Fitting a Nanobody to a Phage Membrane Lipoprotein

How does a protein grip a mostly helical surface where acids and amides lie among methionines and other nonpolar groups? It must cover the greasy parts without stranding polar groups that water would otherwise satisfy. The target here is a membrane lipoprotein, or possibly one domain of it, from an unclassified Caudoviricetes virus. All structures and outcomes are computed, so experiments might find different binding effects.

Target sequence: MMNKLLILIAALSTPAMAEPVSCDAIGQVAESIMMARQAEQPISKVMALVDGHGMSAVKPLVIEAYKRSSYSTESYQKKAIAEFRNDIELICYEGK

Starting nanobody: EVQLVESGGGVVQPGGSLRLSCAASGSTFSIDFAAWYRQAPGKQRELVALIDTADFIKSADSVKGRFTISRVNAKDTVYLQMNSLRPEDTALYYCYMLRITLKGLWEYWGQGTLVTVSS

Numbering runs sequentially along each chain, not by an antibody scheme. Substitutions are always in the nanobody, which begins without a reliably modelled pose. Each mutant is made from and compared with the working design, the best so far.

1. What happens with D32K, a charge reversal in CDR1? Predicted binding is improved. A definite pose appears, with Lys32 forming a salt bridge to target Glu31 and resting against target Met35. Lysine probably suits this spot because it offers both a positive tip and a hydrocarbon stem. This mutant becomes the working design.

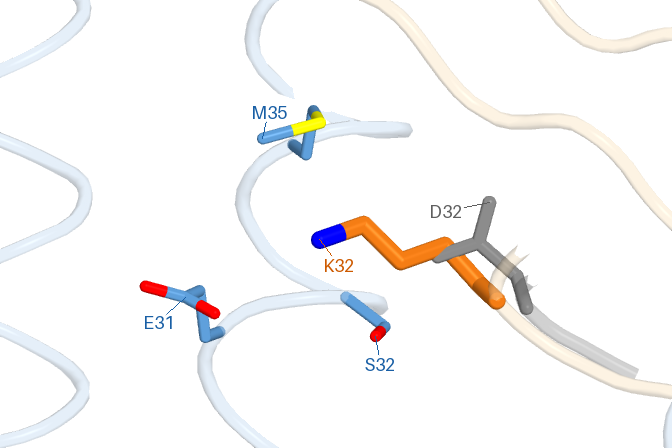
D32K near target Glu31, Ser32 and Met35, with the old side chain gray, the new one orange and target residues blue. In every panel, a dashed line is a polar contact in that particular model; the text counts only contacts that most of the models share.

2. How does K58L+Y96F, in CDR2 and CDR3, fare? The pair is computed to be unfavorable, and the pose becomes uncertain. Lys58 had hydrogen-bonded to the backbone of target Gly54, and Tyr96 to target His53, each also packing against its partner. Neither new side chain can make such a bond, but we cannot tell which substitution is responsible.

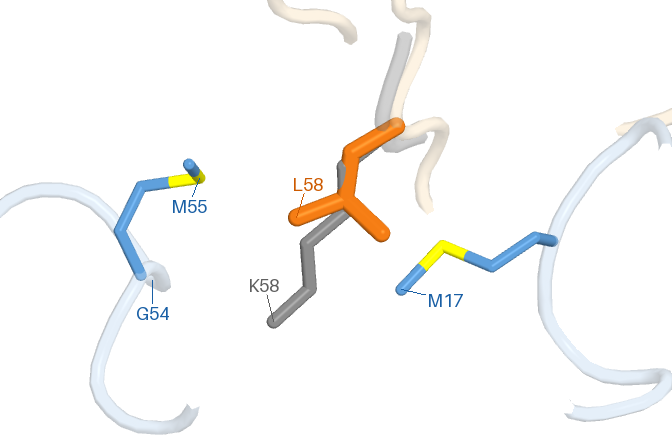
K58L with target Met17, Gly54 and Met55.

3. And L98T+L102F, both in CDR3? This mutant ranks far lower and has no dependable pose. Leu98 had lain against target Leu49, and Leu102 against target Glu74, Gln77 and Lys78. Threonine may offer too little nonpolar surface, or phenylalanine too much bulk.

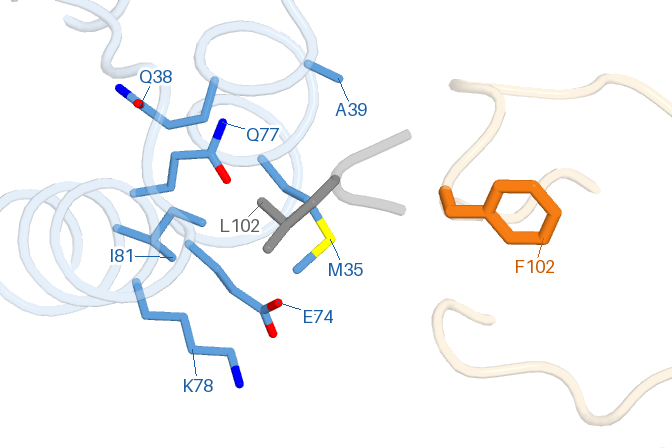
L102F, overlaid on the earlier design's pose, among target residues including Glu74, Gln77 and Lys78.

4. Does T53E in CDR2 make a difference? Predicted binding is essentially unchanged. Thr53 hydrogen-bonds to target Gln28, whereas glutamate packs against that residue and bonds to target Ser32. Phe56 loses its packing on target Val21, and Lys58 on target Gly54. Gains and losses seem to cancel, and the working design stays.

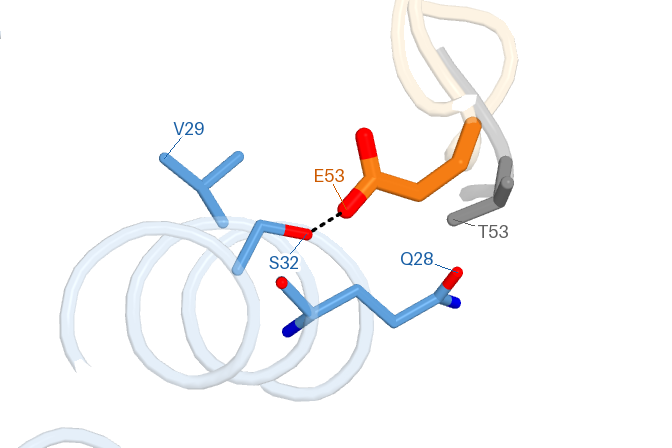
T53E beside target Gln28, Val29 and Ser32.

5. What of I31L, an exchange of isomers in CDR1? The modelled interaction gets weaker, and no clear pose remains. Ile31 has no lasting contact with the target, so contacts do not explain this. Moving the side chain's branch point might alter the loop's shape.

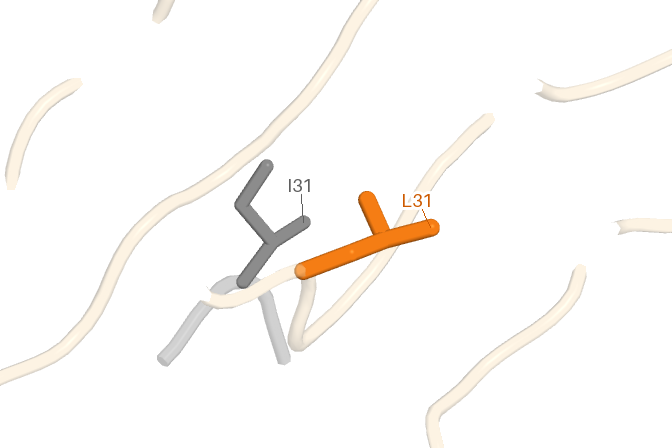
I31L, with no target residue near enough to draw.

6. What does D52N do in CDR2? It is predicted to be helpful. Asp52 only grazes target Val29, and asparagine lightly brushes target Ala25, Gln28 and Val29, while Lys58 stops packing on target Gly54. A neutral amide is plausibly easier than a charge to shield from water beside these uncharged residues. Asn52 joins Lys32 in the working design.

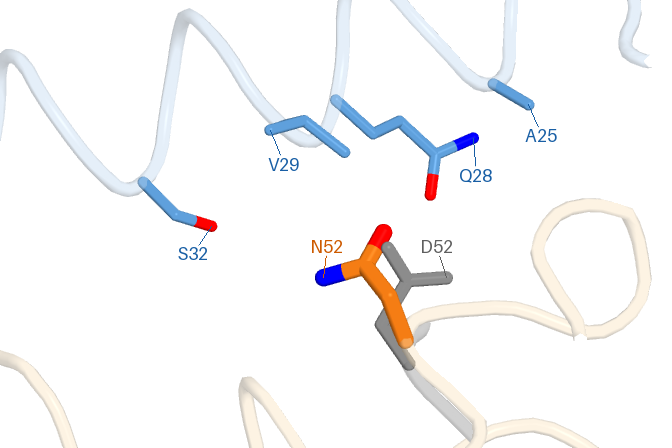
D52N near target Ala25, Gln28, Val29 and Ser32.

7. How does I31L behave with Asn52 in place? Again it ranks lower. Neither isomer holds a contact with the target, but nearby Phe33 comes away from target His53. This suggests an indirect effect through CDR1.

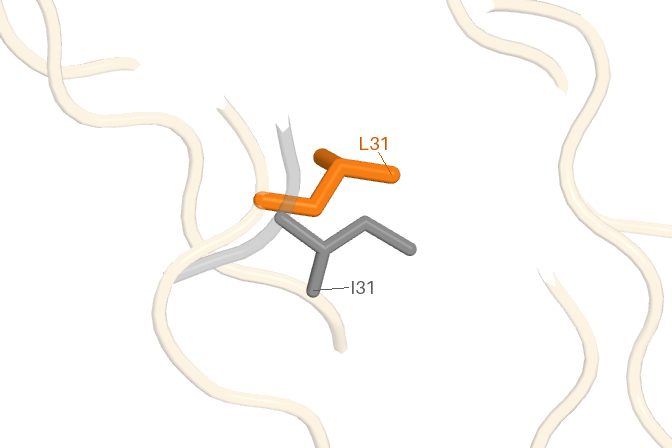
I31L, with no target residue in drawing range.

8. Where does K32N+E107T, in CDR1 and CDR3, take us? Predicted binding is sharply reduced. Lys32 had packed on target Met35, whereas asparagine just skims target Ser32, and Thr107 lacks the contact Glu107 made with target Leu49. Phe33 and framework Tyr37 both stop packing on target His53, although Leu105 gains target Lys45. Shorter side chains may lack the reach, but their effects cannot be separated here.

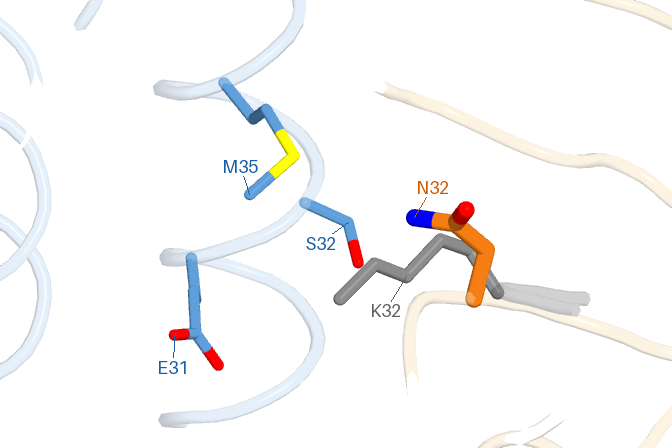
K32N with target Glu31, Ser32 and Met35.

9. What about E107Y in CDR3? It is computed to be strongly unfavorable, leaving the pose unresolved. Glu107 had rested on target Leu49, which might seem a good partner for a ring. Perhaps tyrosine is too bulky or the charge matters, but without a pose either idea is conjecture.

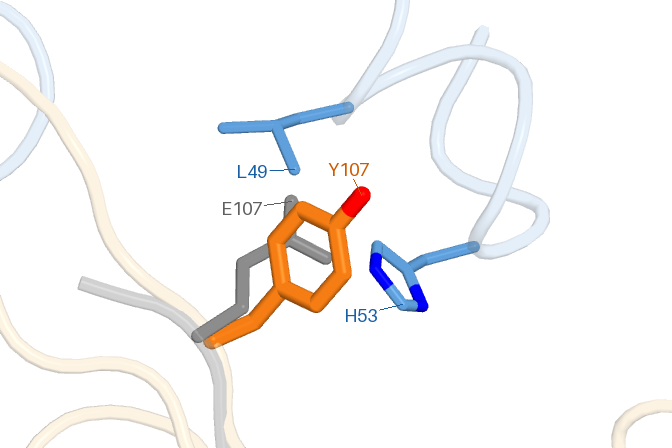
E107Y, overlaid on the earlier design's pose, near target Leu49 and His53.

10. How does the interface respond to F33N in CDR1? The modelled interaction gets much weaker. Phe33 had packed against target His53, while asparagine finds no steady partner, and neighboring Lys32 loses target Met35. The ring likely provides a broad nonpolar face that a small amide cannot match.

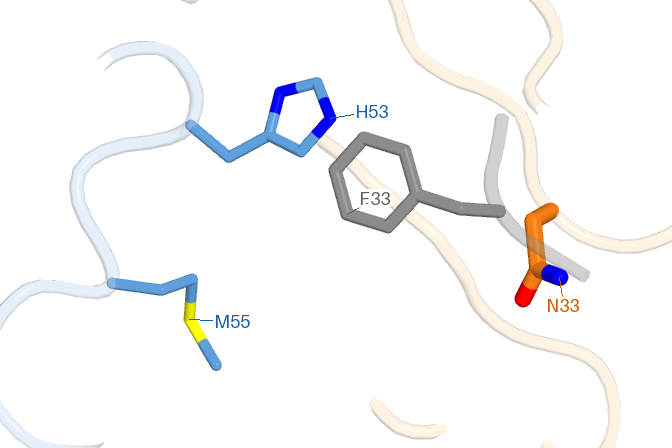
F33N beside target His53 and Met55.

11. What follows from L105Y in CDR3? The substitution is predicted to be harmful. Tyrosine packs on target Gln41 and Leu49 just as leucine does, while Leu98 gains packing on target Leu49 and Glu107 a hydrogen bond to target His53. The contacts do not account for the result, a reminder that adding them need not improve a design.

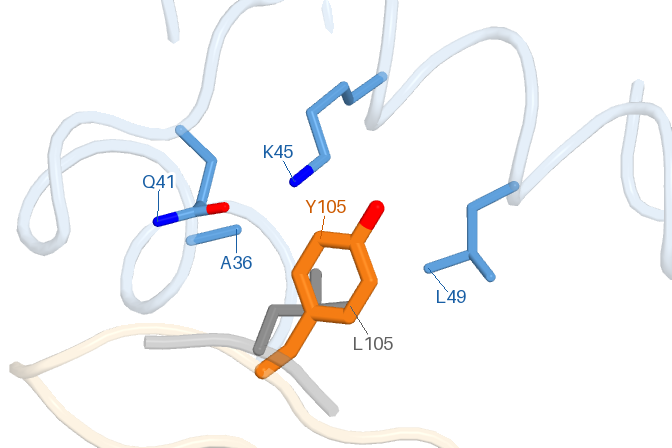
L105Y among target Ala36, Gln41, Lys45 and Leu49.

12. And T53E+K58V, together in CDR2? This mutant ranks higher. Valine packs on target Gly54 in place of lysine's backbone hydrogen bond, while Glu53 gives up threonine's bond to target Gln28 and sits near the like charge of target Glu31. Phe33 shifts from target His53 to target Ser32 and Met55, Leu105 gains target Lys45, and Glu107 leaves target Leu49. The repacking may outweigh the repulsion. T53E alone was neutral in an earlier design, which hints at a role for valine without isolating it. Both enter the working design.

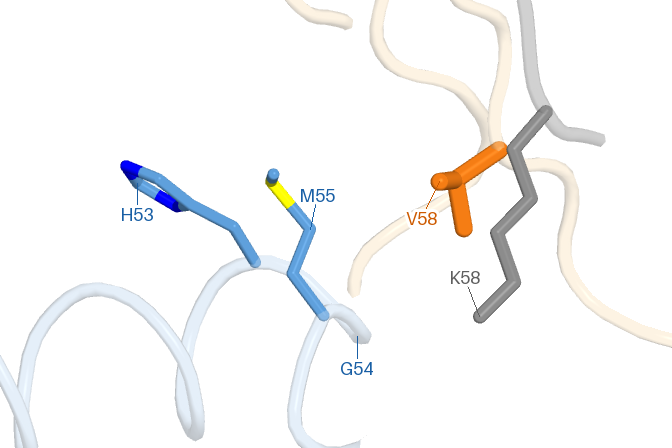
K58V with target His53, Gly54 and Met55.

13. What is the effect of A34M in CDR1? Predicted binding is reduced. Neither residue steadily touches the target, yet Ile31 now meets target Glu31, Ser32 and Met35. Meanwhile Lys32 loses target Met35, Leu50 loses target Met55, and Ile100 loses target Ala36. The larger side chain probably displaces the loop.

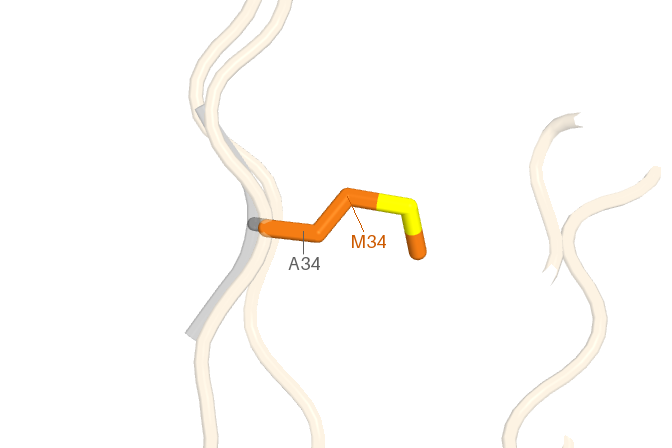
A34M, with no target residue close enough to show.

14. Does W106D, at the end of CDR3, matter? It is predicted to be harmless, ranking about level, and is not kept. Neither side chain maintains a target contact, which may be why so drastic a change is tolerated, even though Ile100 slips off target Ala36.

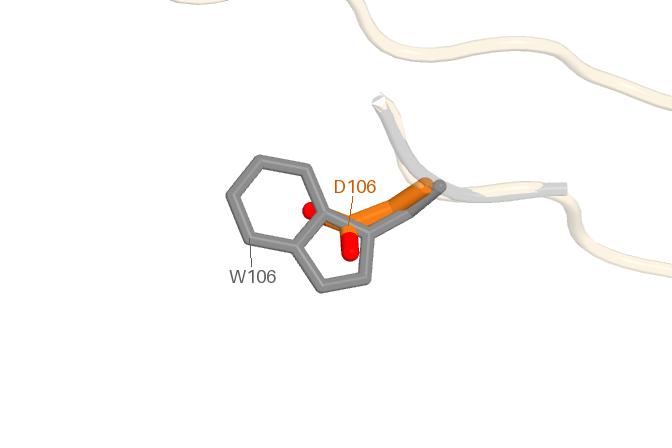
W106D, with no target residue near enough to draw.

15. What does L98S bring to CDR3? The mutant ranks far lower. Leu98 only brushes target Leu49 and His53, and serine holds neither. Farther off, Ala54 loses target Ala25, Ile100 loses target Ser32, and Leu105 loses target Lys45. Leucine may brace the binding loops, which would also fit the poor showing of the Thr98 double mutant.

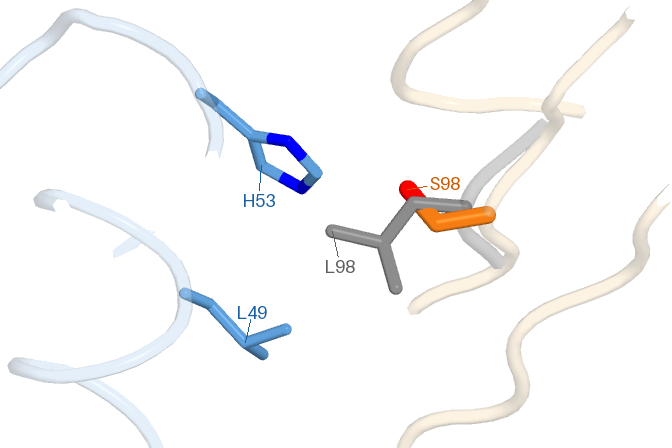
L98S near target Leu49 and His53.

16. How does I31L+D55E, in CDR1 and CDR2, compare? Predicted binding is about unchanged, so the working design stands. Position 31 stays clear of the target, Glu55 just reaches target Ala25 where aspartate had no stable contact, and Ile100 loses target Ala36. Since I31L alone ranked lower twice, Glu55 or the altered background may offset it.

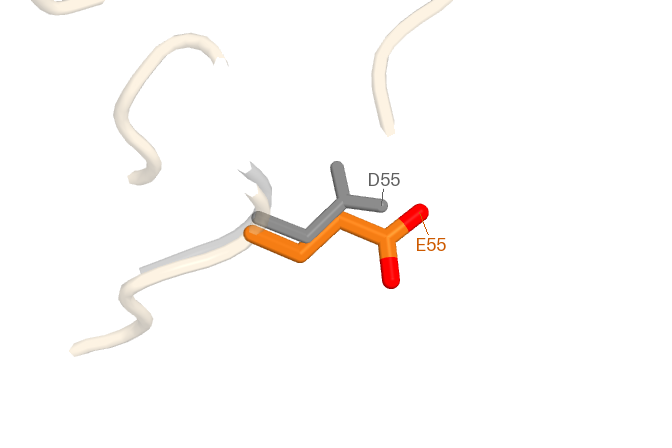
D55E, with no target residue in drawing range.

The best design is mutant 12, carrying D32K+D52N+T53E+K58V. It ranks far above the start and has a confidently modelled interface.

Final nanobody: EVQLVESGGGVVQPGGSLRLSCAASGSTFSIKFAAWYRQAPGKQRELVALINEADFIVSADSVKGRFTISRVNAKDTVYLQMNSLRPEDTALYYCYMLRITLKGLWEYWGQGTLVTVSS

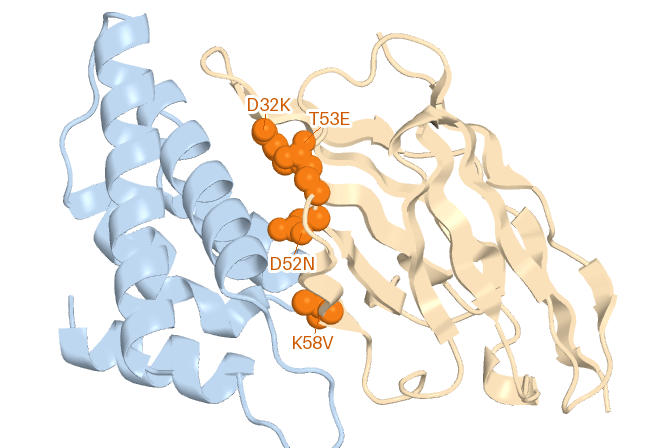
The whole final complex, with the target pale blue, the binder pale orange and side chains that differ from the start as orange spheres.

So what does this target want? In CDR1, the predictions favor a long, positive Lys32 against target Met35 and an aromatic Phe33 over target Ser32 and Met55. In CDR2, they favor neutral Asn52, which in the final model hydrogen-bonds to the backbone of target Ala25. Compact Val58 on target Gly54 is supported only in combination with Glu53.

The model also surrounds target His53 with hydrogen-bonding Tyr37 and Tyr96 and nonpolar Leu47 and Leu50. Ala54 and Phe56 cover the stretch from target Val21 to Val29. In CDR3, aliphatic Ile100, Leu102 and Leu105 lie against target Met35, Gln77 and Lys45 respectively, among other partners. Most of these roles come from the structure, without a single substitution to test them.

On the nanobody, the predictions argue against acids at 32 and 52, small polar residues at 33 and 98, tyrosine at 105 or 107, and methionine at 34. They lean toward keeping Ile31 as well, since even side chains that seldom meet the target appear to position those that do.